Designing a minibinder against the hydrogenase 3 maturation endopeptidase HyCI from Chloroflexota

Target sequence: MSSSSWKSSLHQMMQRLTSEQIEPIRVAVVGIGNEFRNDDAAGVLVARMLLQYENPGHALILRAGHAPENFTSELRAYRPHLVLMIDAADMGAAPGEVSLIPFDQIDGMTASTHSLPLSMLSRYLTLELNCAIVLIGIQAVSNDVGETVDPSVMMAVHDVAEAIFDVCMVGKSLGWV

Starting binder: MELIKKLYEKMDDESVSKENREKAEEFFIKAVRIVANNGNEELSEEEKEVLKEAKEFLKEIDQ

Predicted starting complex, target first:
Amino acid sequence: MSSSSWKSSLHQMMQRLTSEQIEPIRVAVVGIGNEFRNDDAAGVLVARMLLQYENPGHALILRAGHAPENFTSELRAYRPHLVLMIDAADMGAAPGEVSLIPFDQIDGMTASTHSLPLSMLSRYLTLELNCAIVLIGIQAVSNDVGETVDPSVMMAVHDVAEAIFDVCMVGKSLGWV
Amino acid sequence: MELIKKLYEKMDDESVSKENREKAEEFFIKAVRIVANNGNEELSEEEKEVLKEAKEFLKEIDQ
């Protein structure tokens, strides 16, 4: 299934947030996962790719690993308007399929061993930072021990990184290219 | 962690008064902030008191 609908939703969210603010939108990207659990590396890999792209200087990119709650003080200092959480999920979809997931549903889909469930972390960030939160799930095939990412998941990692870079970091969604 | 989960559940519990749902929310924010700032480090006395108050609050509203 084409993932174009999630890209459109992300684009529309960026347009909405931009129309609500006088200042440029501060976007934080939180890559979640475990690099030693095959496809569970997906979120961390997205963050690593974004760090390898040209850094525009106003987006915060966090390789949060399996403990995103340890980064809340950095997020608070940054004061984001939008937090993008990226994690591997079991959505019952084709490998590598990407979807926006309601944050109160993500805990049932992840094998990650967080000390704080993502739904609670998301609620906390909304209450504490008054920011928008988007969970981007990438359909995994395997979270077994290992460093092998399914090719379809790896393609999704590239696609998600490129979309975030284009829409959120350099502002291509605003039509200035 | 069990404390944070109980506070989270009370925030949206319709059987709990609006006043107590708001208090649960305040304690939830404080408790998460404590966990986020310390990881596995020792808690300050102030942090210990906040968590104690949150536990006492939960006991009271569970009565």

All structures and binding effects described here are computational predictions, not measurements.

The first mutant, Asn38Thr, leaves predicted affinity about the same. Binder position 38 lies in helix 2, and neither side chain makes steady contact with the target, so the exchange of one small polar residue for another has little to act on. The starting binder remains the best design so far.

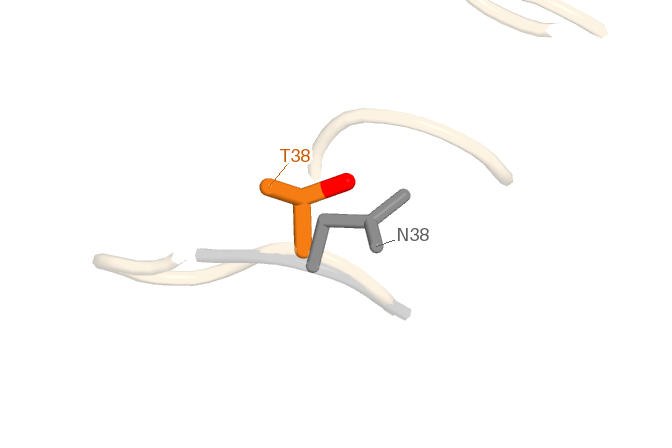
Asn38Thr, with no target residue close enough to draw; close-ups show the old side chain in gray, the new one in orange and target residues in blue. Only one of the repeated predictions is pictured each time, with dashes for its possible hydrogen bonds; some don't hold up in repeat predictions, and the text doesn't count them.

Asp12Gly is computed to be unfavorable. Asp12, in a binder loop, forms a salt bridge with the target's Arg123, and glycine has no side chain to offer. The binder's Glu25 pairs with Arg123 instead, and its Asn37 gains a hydrogen bond to target Arg76, but these apparently do not compensate. Asp12 stays.

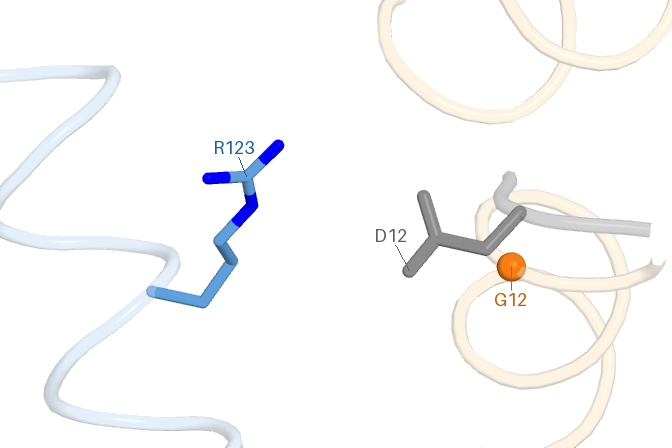
Asp12Gly beside target Arg123.

With Arg33Lys, the modelled interaction is essentially unchanged. Both side chains reach from helix 2 to form a salt bridge with the target's Glu128, and both sit near the like charge of its Arg76. Attraction and repulsion are preserved together, and the edit is not kept.

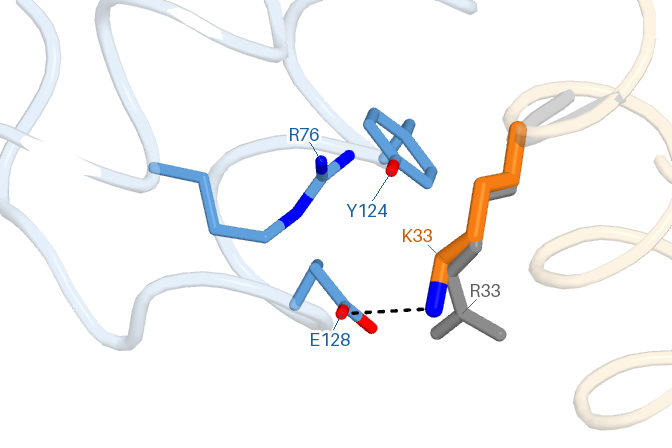
Arg33Lys with target Arg76, Tyr124 and Glu128.

The next mutant combines Lys5Arg, Glu25Leu and Arg33Met, and predicted affinity falls sharply. Originally, Lys5 in helix 1 rests against target Met120, Glu25 in helix 2 lies on target Leu127, and Arg33 pairs with Glu128. The mutant cannot be placed reliably on the target, so there are no new contacts to read, and no single edit can be blamed. All three are dropped.

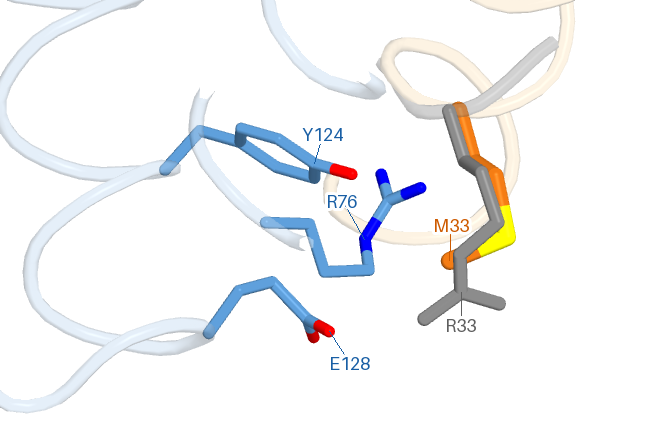
Arg33Met with target Arg76, Tyr124 and Glu128.

Val32Leu makes the modelled interaction weaker. Val32, in helix 2, sits against the target's Tyr124. Leucine keeps that contact and also reaches target Leu116, so the contacts alone do not explain the loss. Perhaps the longer side chain fits less comfortably in this space. Valine is retained.

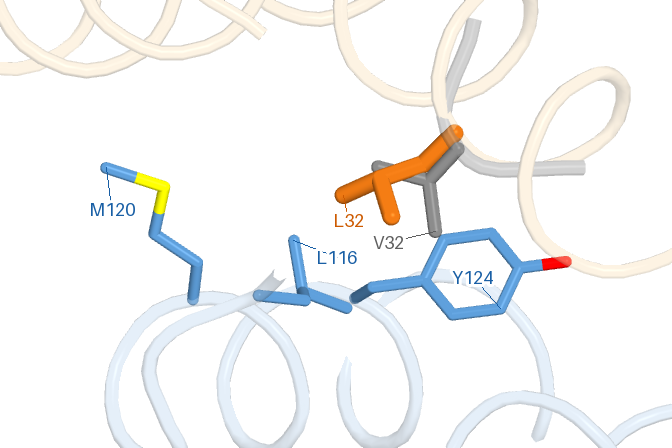
Val32Leu among target Leu116, Met120 and Tyr124.

Met1Thr has no appreciable effect on predicted affinity. At the binder's N-terminus, methionine lies against Ser115 and Leu116 in a target loop, whereas threonine only grazes Ser115. The terminal contact seems to contribute little, and the edit is set aside.

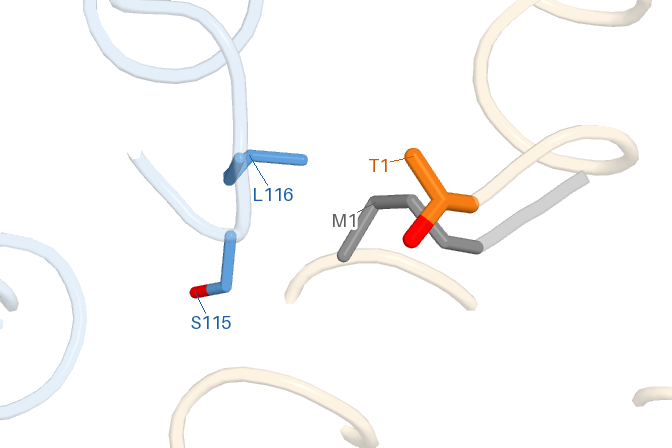
Met1Thr near target Ser115 and Leu116.

With Ala36Ile, the modelled interface improves. Alanine at this helix 2 position touches only the target's Thr72, while isoleucine extends to Tyr124 as well. A larger, branched hydrophobic side chain probably fills space beside the aromatic ring that a methyl group leaves empty. This mutant becomes the best design so far.

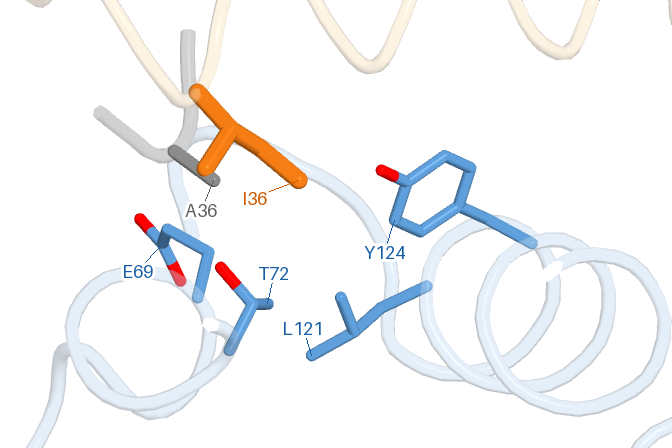
Ala36Ile with target Glu69, Thr72, Leu121 and Tyr124.

Ile4Pro, Glu25Thr and Ile29Val come together in the next mutant, and predicted affinity rises. Position 4, in helix 1, only brushes target Met120 before and after. In helix 2, Thr25 keeps the contact with target Leu127 that glutamate made, and Val29 touches Tyr124 in addition to Leu127. Smaller side chains may let this helix settle against the hydrophobic surface, and threonine removes a charge from beside a leucine. The individual contributions cannot be separated, and all three edits are carried forward.

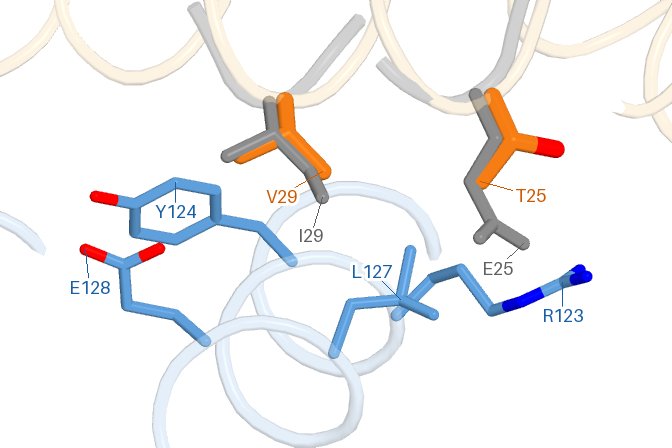
Ile29Val and Glu25Thr with target Arg123, Tyr124, Leu127 and Glu128.

Arg33Tyr is computed to be roughly neutral. In the best design so far, Arg33 lies against target Tyr124 and pairs with Glu128. Tyrosine gives up the salt bridge and only skims Arg76 and Tyr124. This suggests that the bridge is worth little overall, perhaps because a positive charge here must also sit near Arg76. Arginine stays in place.

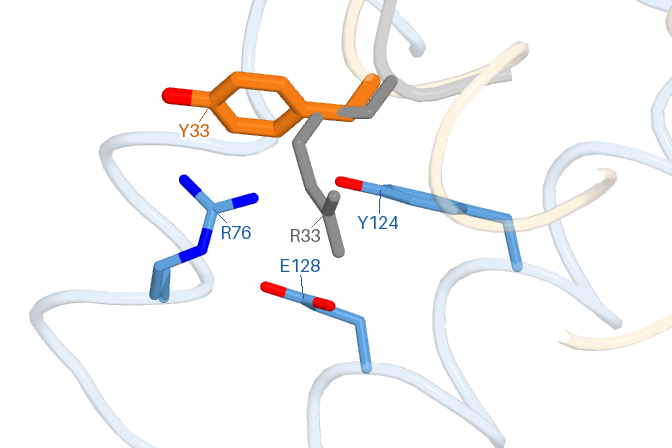
Arg33Tyr with target Arg76, Tyr124 and Glu128.

When Phe28Leu, Arg33Asn and Ile36Val are made together, the modelled interface deteriorates severely. All three lie in helix 2. Phe28 spans the target's Met120, Arg123, Tyr124 and Leu127, and Ile36 by now touches Leu116 as well as Thr72 and Tyr124. No dependable binding pose emerges for the mutant. Since position 33 tolerates other substitutions, the loss of hydrophobic bulk at 28 and 36 is a plausible cause, though neither edit is tested alone. None is kept.

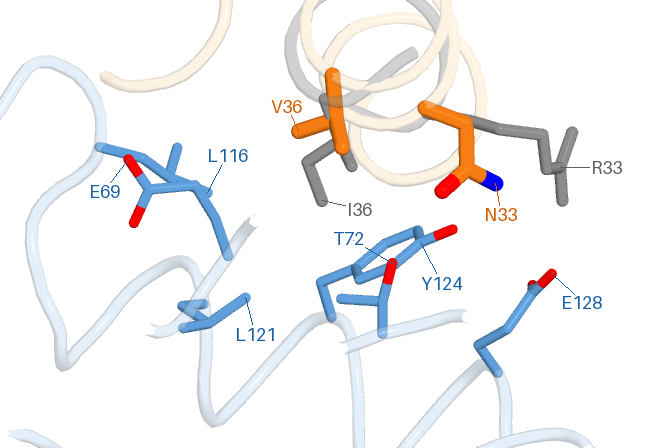
Ile36Val and Arg33Asn, laid onto the earlier design's pose, with target Glu69, Thr72, Leu116, Leu121, Tyr124 and Glu128.

Ile36Lys weakens the modelled interaction. Lysine leaves the target's Thr72, Leu116 and Tyr124 and lies against Glu69 without forming a salt bridge. The binder's Arg33 also loses its contact with Tyr124. A long, charged side chain appears to be a poor substitute for compact hydrophobic packing, so isoleucine remains.

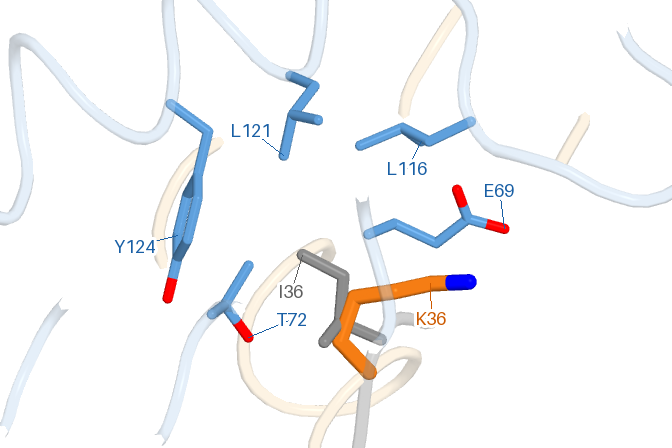
Ile36Lys with target Glu69, Thr72, Leu116, Leu121 and Tyr124.

For Met11Phe, predicted affinity falls steeply. Met11, in helix 1, lies along the target's Arg123. Phenylalanine keeps that contact and adds Leu127, but the neighboring binder residue Asp12 loses its salt bridge to Arg123. The rigid ring may disturb the arginine in a way that flexible methionine does not. An added hydrophobic contact can thus come at a neighbor's expense, and the edit is rejected.

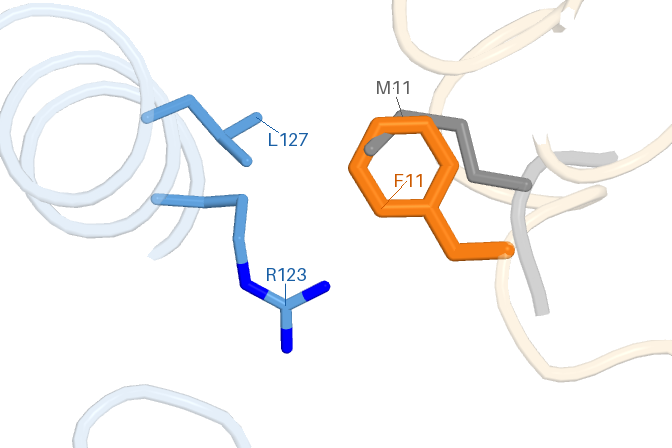
Met11Phe with target Arg123 and Leu127.

Tyr8Phe is computed to be favorable. The tyrosine in helix 1 lies against the target's Met120 and Arg123, and phenylalanine holds both while also touching Ser119. The edit removes only a hydroxyl group, which may be costly to bury here without a hydrogen-bonding partner. The Phe8 mutant is now the best design so far.

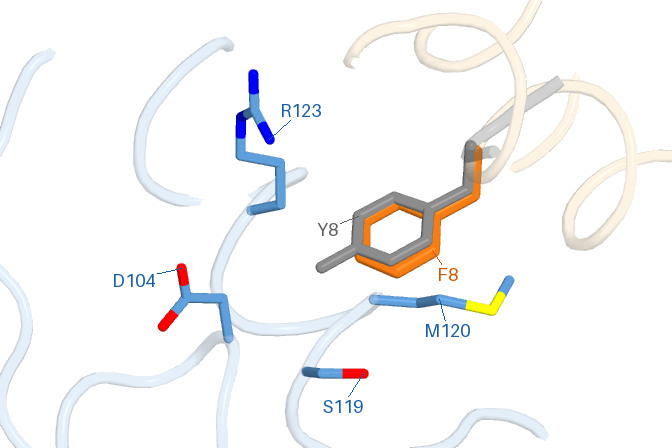
Tyr8Phe with target Asp104, Ser119, Met120 and Arg123.

After Leu3Thr, the modelled interaction is about as strong as before. Position 3 in helix 1 has no lasting contact with the target as either residue, which fits its indifference to a change in size and polarity. The edit is not adopted.

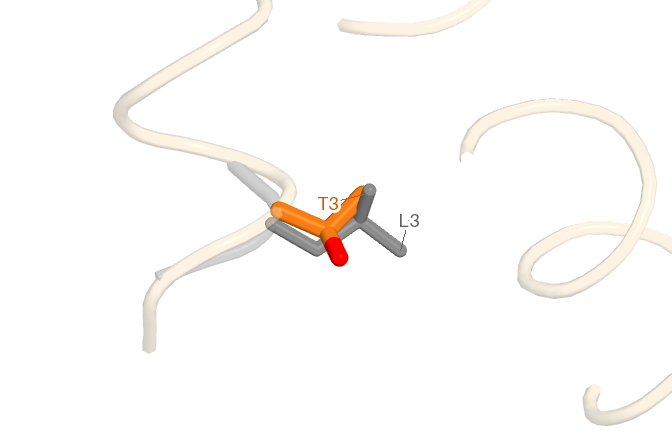
Leu3Thr, with no target residue close enough to draw.

Ile36Met lowers predicted affinity. Methionine keeps the target's Thr72 and reaches Glu69, but loses Leu116 and Tyr124, and a contact gained between binder Lys5 and target Met120 does not offset this. Hydrophobicity alone is evidently not enough. Alanine, lysine and methionine all miss Tyr124 and all fare worse than isoleucine, whose branched shape probably matters. Ile36 is kept.

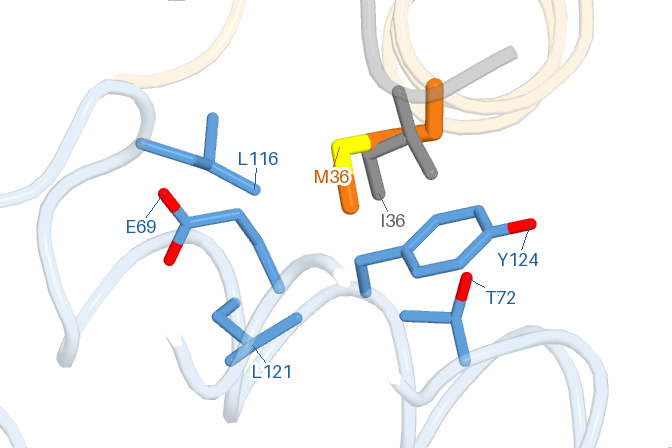
Ile36Met with target Glu69, Thr72, Leu116, Leu121 and Tyr124.

The mutant carrying Phe8Glu, Asp12Asn and Lys52Arg is computed to be unfavorable. Glu8 forms its own salt bridge with target Arg123 but loses the ring's contacts with Ser119 and Met120, while uncharged Asn12 hardly reaches Arg123. Position 52, in helix 3, stays off the interface. The binder's Pro4 and Val32 gain contact with Met120. Moving the negative charge from 12 to 8 at the cost of the ring seems a poor trade, although the edits are not separated. They are discarded.

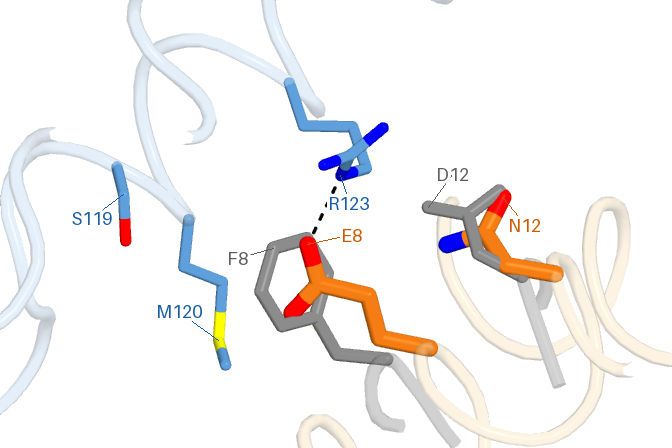
Phe8Glu and Asp12Asn with target Ser119, Met120 and Arg123.

With Phe8Tyr, Met11Leu and Asp12Arg together, the modelled interface deteriorates. Tyr8 touches the same target residues as phenylalanine, including Ser119, so that contact alone is unlikely to explain the earlier advantage of Phe8. Leu11 makes only slight contact with target Arg123. Arg12 replaces the salt bridge with a like charge that grazes Arg123 and target Asp104. Any of these edits could contribute, and none is carried forward.

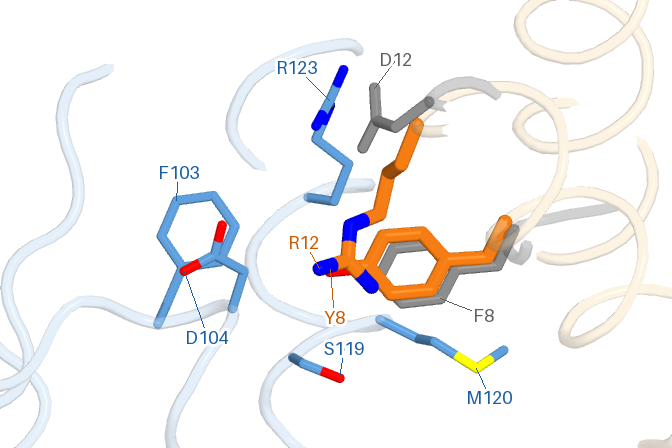
Phe8Tyr and Asp12Arg with target Phe103, Asp104, Ser119, Met120 and Arg123.

The best design overall carries Ile4Pro, Tyr8Phe, Glu25Thr, Ile29Val and Ala36Ile. Its predicted affinity is far higher than that of the starting binder, and its interface is modelled with confidence.

Final binder: MELPKKLFEKMDDESVSKENREKATEFFVKAVRIVINNGNEELSEEEKEVLKEAKEFLKEIDQ

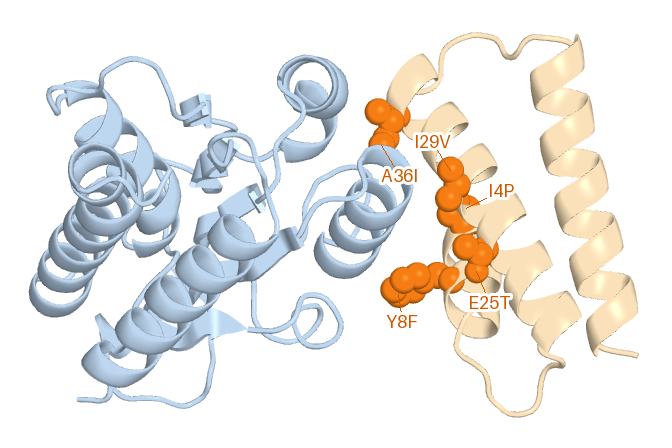
The final complex, with the target in pale blue, the binder in pale orange and the side chains that differ from the start as orange spheres.

The predictions favor a binder that covers the target's Met120, Tyr124 and Leu127 with well-fitted, mostly hydrophobic side chains. In binder helix 2, Phe28 lies at the center, although its role is inferred mainly from its contacts. Valine is preferred to leucine at 32, and isoleucine is the best residue tried at 36, where it meets target Thr72, Leu116 and Tyr124. The small Thr25 and Val29 cover Leu127, but are supported only as a group with Pro4.

Around the target's Arg123, the predictions favor an aromatic ring without a hydroxyl at binder position 8, flexible methionine at 11 and negatively charged aspartate at 12. Position 33 accepts arginine, lysine or tyrosine, and the edits tried at 1, 3 and 38 matter little. They disfavor a bulky ring at 11, long unbranched side chains at 36, shrinking 28, 33 and 36 together, and edits that break the salt bridge between binder Asp12 and target Arg123.